The starting design is a 92-residue minibinder, modelled with its second and third helices lying against a loop-rich surface of a YjbQ family protein from the TACK group.

The target sequence is MKVFSKVIDIHTYGPMEFHPITNIVRKIVKENCSADGIIWLSVEGATPALLILQKGMEKAFIEYITKIIPFTTWRHGNAYAHLTSTLISTNLAIPIINSEPVLNYGEEIYLLETRPVYNHIRRILIELHCNNRSPPHPKERAFSCNMPSLI

The starting binder is QYEYFEENMTKEEARRQARRIYRAAKRKYRRAKAAGDEELAKAAEKLRGMTRSLLDMLKEADTEDFAQYKQLIDAISVEIDDMAKEVFADDQ

Predicted starting complex, target first:
Amino acid sequence: MKVFSKVIDIHTYGPMEFHPITNIVRKIVKENCSADGIIWLSVEGATPALLILQKGMEKAFIEYITKIIPFTTWRHGNAYAHLTSTLISTNLAIPIINSEPVLNYGEEIYLLETRPVYNHIRRILIELHCNNRSPPHPKERAFSCNMPSLI
Amino acid sequence: QYEYFEENMTKEEARRQARRIYRAAKRKYRRAKAAGDEELAKAAEKLRGMTRSLLDMLKEADTEDFAQYKQLIDAISVEIDDMAKEVFADDQ
């Protein structure tokens, strides 16, 4: 079992910015696992989130969130951000098969910045476990999902 | 409820107020740095960033989607209002 850990910094421009990190994750997996394993992502903070979402669904997802998370004139104006982060999660675990993170066709891995920030830094801890005894698996295996897990 | 943003503000009024807060936060940052008050300087810089983010969102909201984001814009305005109260607490 090979273990790799890294912290990455992402500059964010909220509110409700879907920052794609798919290519960063693919690069880390390719460099550190030539077999099967798992990659785990954890973003620091109480208000950001990590999610897999079909590319192009960002506006529809925001529209859905704003309909179900009650925004009221609270004294503490970031409740929308905490509720969004809690609903989605700050942690994401993705299987690795044949040196690729498992994603359905057209999916992106997003850091969601909920807060009204400019050039803010979010830190993501990446933990990768690679099984050096993984048996070969069928090539060109793709998962298919008709419905996103959080929509 | 708002001291800097009123509930019935037009989009243009909110944009003008956000610009005023942005400029005031910039001045406060410079004064705090000159006085060696690093905590106030950090808070002023954060307020500047939040206000810039609101200005950018108000610009994006010139599209037909403005009504979809009204709740979010209102919540952000409250957030900026709370931060401005702390940053400008000793301004009379």

The structures here are computed, and every effect on binding reflects how a predictive model judges the interface, not a measurement.

On helix 2, binder R52, S53 and M57 meet two target loops, around P15 and P116. On helix 3, binder L72, A75 and I76 cover a largely hydrophobic patch formed by target P15, M16, F71, Y80 and P116. Binder E79 makes a salt bridge with target R115, which also has the like charge of binder K46 nearby.

The first variant combines M50F and Q71S. Binder M50 grazes target R115 and P116, while Q71 rests against target F71. The pair is predicted to be severely damaging. No reliable pose emerges, so crowding by the rigid ring and loss of the glutamine's packing are both only possibilities.

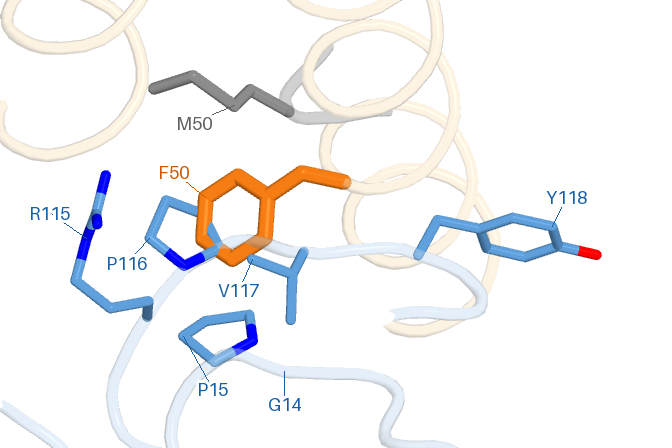
M50F overlaid on the earlier pose near target R115, P116 and Y118, with the old side chain gray, the new one orange and target residues blue. The close-ups each come from a single predicted structure, whose polar contacts are dashed; a bond that most other predictions lack is treated as absent in the text.

Next come Q68Y and E79I. Binder Q68 only brushes target E63 and T66, whereas E79, besides its salt bridge, hydrogen-bonds to target Y80 and lies against G77, N78 and P116. This variant is computed to be unfavorable, and its placement is uncertain. Isoleucine can make neither of the glutamate's polar interactions, which is a plausible cost.

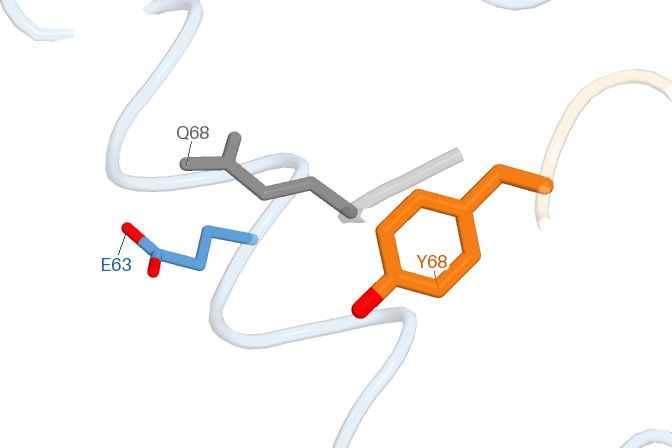
Q68Y overlaid on the earlier pose beside target E63.

G49I and S53W both change helix 2. Binder G49 skims target P116, V117 and Y118, and S53 hydrogen-bonds to the backbone of target G14 and V117. The prediction is strongly unfavorable. There is no trustworthy pose, but the helix probably runs too close to these loops to accept so much added bulk.

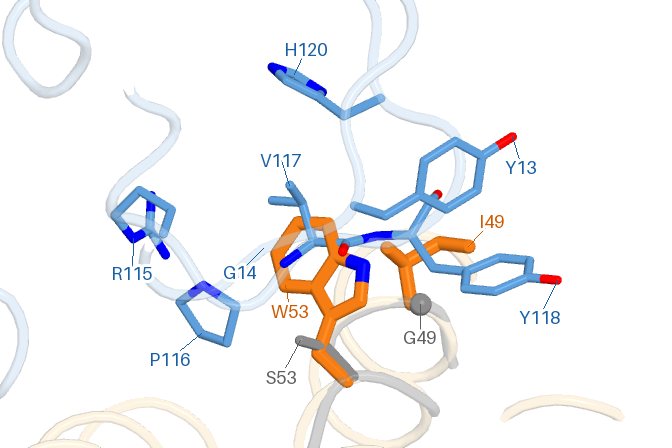
S53W and G49I overlaid on the earlier pose among target Y13, G14, P116, V117 and Y118.

I76L alters a binder residue lying on target P15 and P116, and D90E a loop residue with no stable contact. Together they are predicted to be damaging. The binder cannot be placed with confidence, and the contacts leave the cost of such conservative changes unexplained.

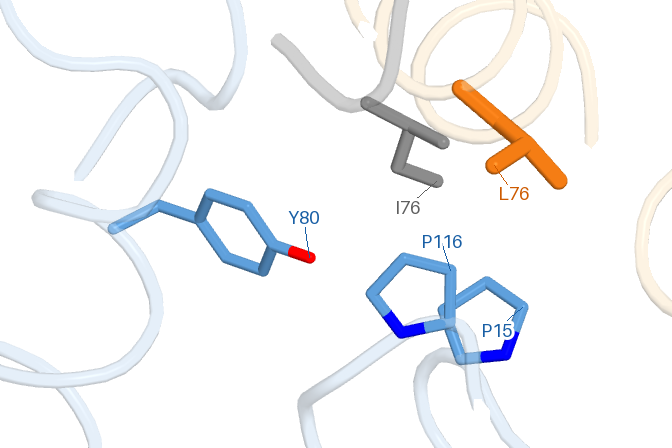
I76L with target P15, Y80 and P116.

Another variant pairs L72I with I76R. Binder L72 nestles among target P15, M16, F71 and Y80, a helical turn from where I76 meets the two prolines. These mutations are computed to be highly unfavorable, with no dependable pose. A charge on the hydrophobic patch could be responsible, as could a poorer fit of the β-branched isoleucine.

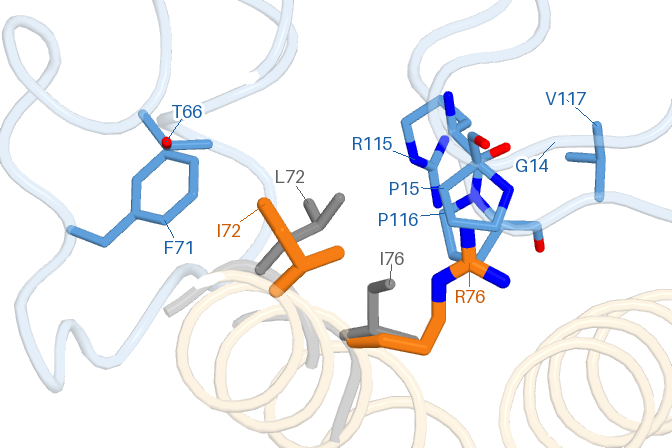
L72I and I76R overlaid on the earlier pose near target P15, F71, R115 and P116.

R52Q arrives with A75Y. Binder R52 lies along target Y118 and hydrogen-bonds to it, and A75 touches target Y80. The combination is predicted to be very damaging, so the starting design remains the current lead. The binding mode is unresolved; tyrosine may be too large here, or glutamine too short to stand in for arginine.

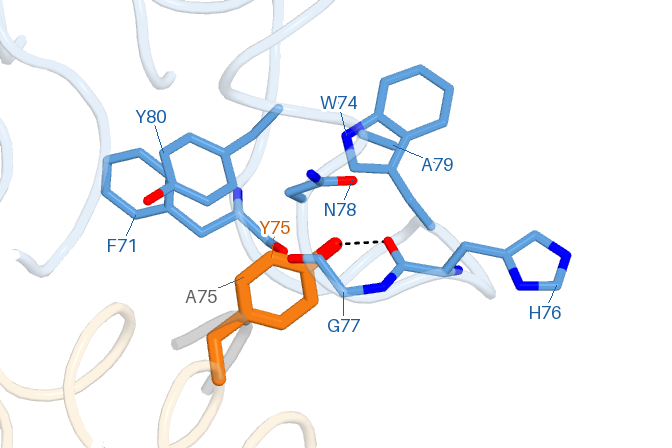
A75Y with target F71, W74, N78 and Y80.

D74E and A75I change neighbors on helix 3, where D74 has no lasting contact and A75 offers its methyl group to target Y80. This variant is predicted to be advantageous and becomes the current lead. Binder I75 now reaches target P15, F71, Y80 and P116, while E74 stays free. Elsewhere, binder K46 is no longer close to target R115, and binder E79 loses its contact with target G77 and its hydrogen bond to Y80. Better filling of the hydrophobic patch is the likeliest explanation, though neither mutation is tested alone.

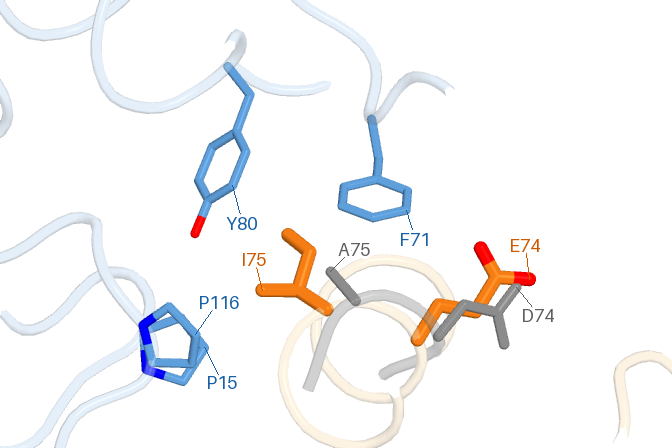
A75I and D74E, with the old binder overlaid on the new pose, near target P15, F71, Y80 and P116.

On that background come E7K and S53T. In the current lead, neither the loop residue E7 nor S53 holds a steady contact with the target. The result is computed to be favorable, and both mutations carry forward. Binder K7 makes no contact of note, T53 lightly touches target G14, and binder Q71 gains a hydrogen bond to the backbone of target F71. Threonine's extra methyl may help seat the helix, but these small changes do not clearly explain the gain.

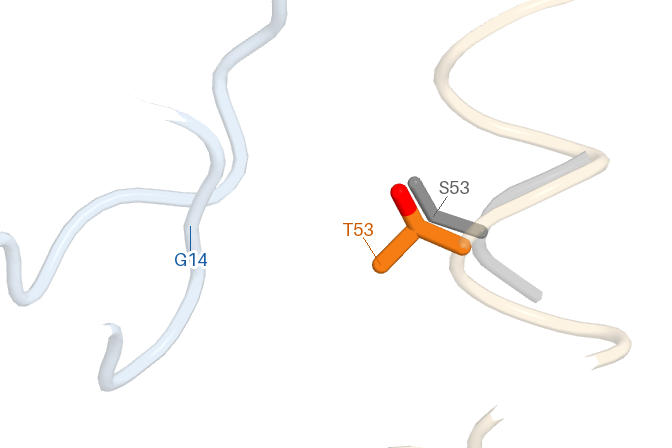
S53T beside target G14.

Q71F and I75A follow. Binder Q71 both leans on and hydrogen-bonds to target F71, and I75 sits against target F71, Y80 and P116. The predicted effect is severely damaging, and no convincing pose is found. Returning to alanine presumably empties space that isoleucine fills, while phenylalanine cannot keep the hydrogen bond.

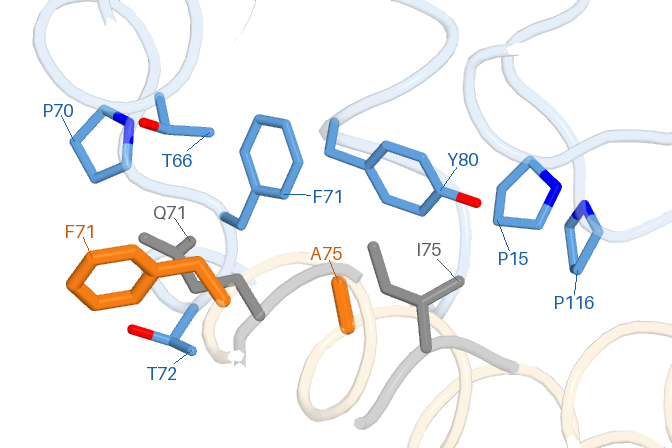
Q71F and I75A with target T66, F71, Y80 and P116.

The next variant carries T53E, D65A and Q71L. Binder T53 grazes target G14, D65 sits near the like charge of target E63, and Q71 bonds to the backbone of target F71. The trio is computed to be strongly unfavorable. Binder E53 now lies against target Y13 and Y118, A65 brushes target K59, and L71 moves onto target T66. Binder E64 loses a salt bridge to target K59, and L72 comes off target F71. These losses seem to outweigh any relief of repulsion.

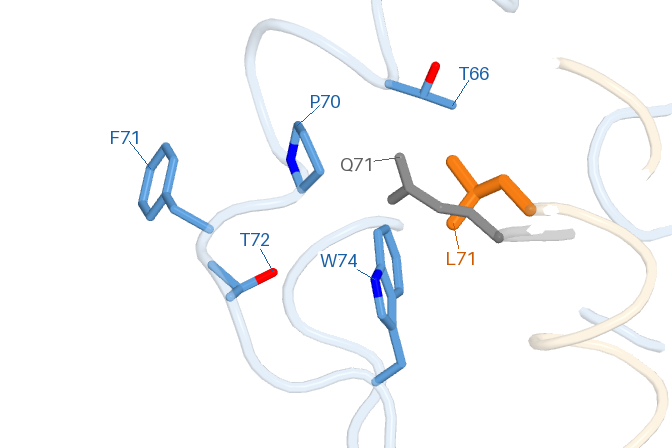
Q71L with target T66, P70, F71 and T72.

K46E, I76A and S77I span both helices. Binder K46 just reaches target Y118, I76 covers target P15 and P116, and S77 has no regular partner. This set is predicted to be advantageous and gives the new current lead. The pose shifts, with binder E46 forming a salt bridge to target R115, A76 touching target P116, and I77 still unengaged. Binder R52 settles on target Y118, while T53 meets target P116 and hydrogen-bonds to the V117 backbone. In exchange, binder M50 leaves target V117 and Y118, and Q71 gives up its hydrogen bond. Charge complementarity and a smaller residue over the proline may together let helix 2 sit better.

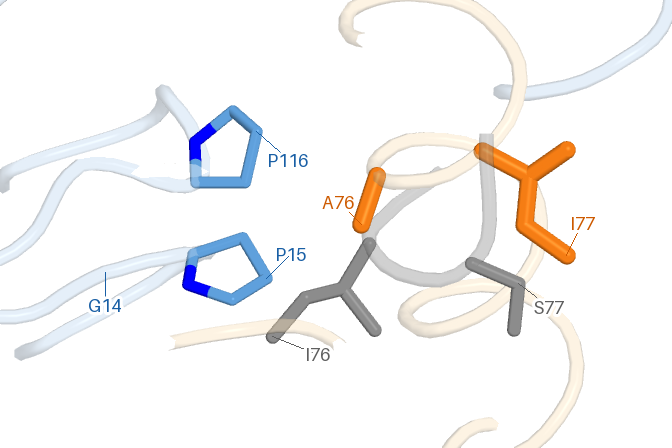
I76A and S77I with target G14, P15 and P116.

Q1A changes the binder's N-terminal residue, which has no steady contact, and D82N changes an aspartate that hydrogen-bonds to the backbone of target G77. The computed outcome is unfavorable. Binder N82 only skims target R75 and G77, so the missing hydrogen bond might contribute.

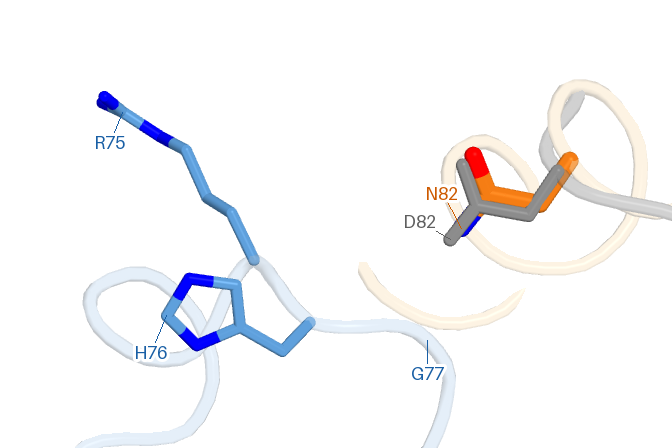
D82N with target R75, H76 and G77.

Q71F is then combined with E79H. Binder Q71 now lightly contacts target T66, F71 and T72, while E79 pairs with target R115 and again hydrogen-bonds to Y80. This variant is predicted to be highly damaging. In a shifted pose, the binder's new F71 packs against target T66, F71 and Y80, and binder H79 hydrogen-bonds to the backbone of target P116. Binder M50 regains target V117 and Y118, but binder R52 and T53 lose their packing. Target R115 is left without either salt bridge, which probably costs more than the aromatic contacts return.

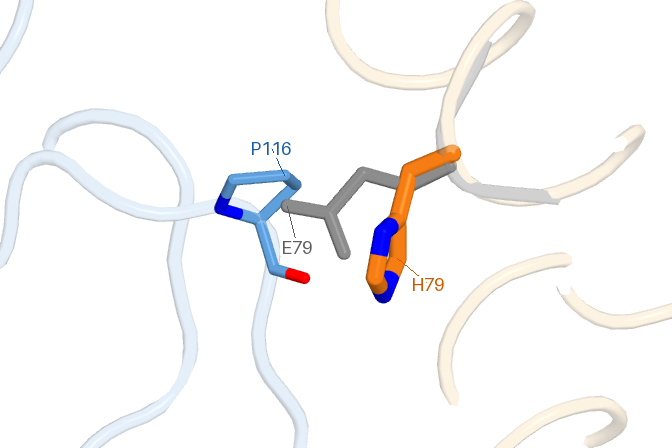
E79H, with the old binder overlaid on the new pose, beside target P116.

D82N appears again, with A89E. Binder D82 holds the backbone of target G77, and the loop residue A89 has no stable contact. The pair is predicted to be tolerated, with essentially no change, and the current lead stays. Binder N82 grazes target H76 and G77, and E89 remains unengaged. Losing this hydrogen bond is apparently not always costly, and the contacts do not explain why the two D82N variants differ.

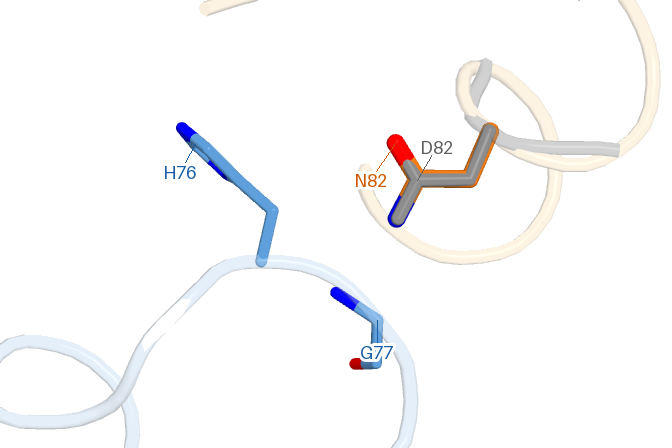
D82N with target H76 and G77.

M57F, E74G and E79P come together. Binder M57 rests on target P15, E74 now lies against target T72, and E79 engages target N78, Y80, R115 and P116. The combination is computed to be very unfavorable, and the binder has no well-defined position. Glycine and proline both tend to destabilize helices, and proline also removes the carboxylate, so helix 3 may suffer in both shape and chemistry.

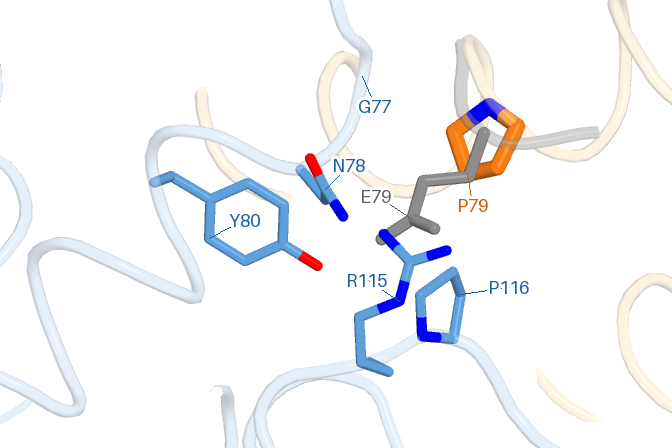
E79P with target N78, Y80, R115 and P116.

The best design overall carries E7K, K46E, S53T, D74E, A75I, I76A and S77I. Its interface is confidently modelled, and its predicted binding is far more favorable than that of the start.

Its sequence is QYEYFEKNMTKEEARRQARRIYRAAKRKYRRAKAAGDEELAKAAEELRGMTRTLLDMLKEADTEDFAQYKQLIEIAIVEIDDMAKEVFADDQ

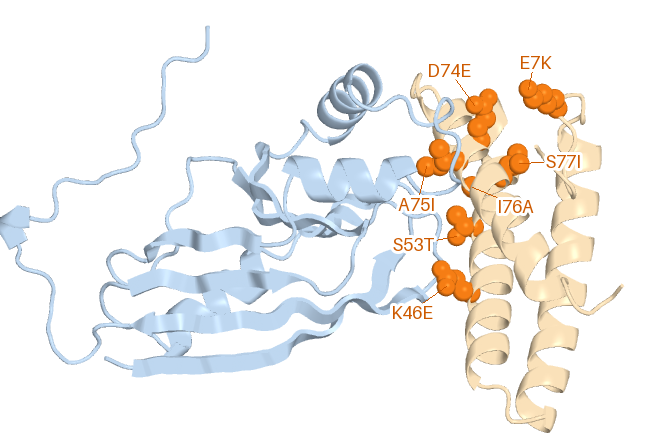
The whole final complex, with the target pale blue, the binder pale orange and side chains that differ from the start as orange spheres.

The predictions favor a binder that covers the target's hydrophobic patch with medium-sized nonpolar side chains: binder L72 on target P15, M16 and F71, binder I75 on target F71 and Y80, and binder M57 and M50 on the two prolines. Close to target P116 they favor compact residues, with alanine at binder position 76 and a threonine at 53 that hydrogen-bonds to the target backbone. Target R115 is best met by acidic residues, here binder E46 and E79, the latter also bonding to target Y80. Around the rim, binder R52 lies on target Y118, E64 pairs with target K59, and D82 makes a seemingly less essential bond to target G77.

The predictions disfavor variants that replace binder E79 or Q71, add bulk to helix 2 at positions 49, 50 or 53, put arginine at 76 or tyrosine at 75, or bring glycine and proline into helix 3. Because every variant changes more than one residue, these preferences are firmer as a pattern than at any single position.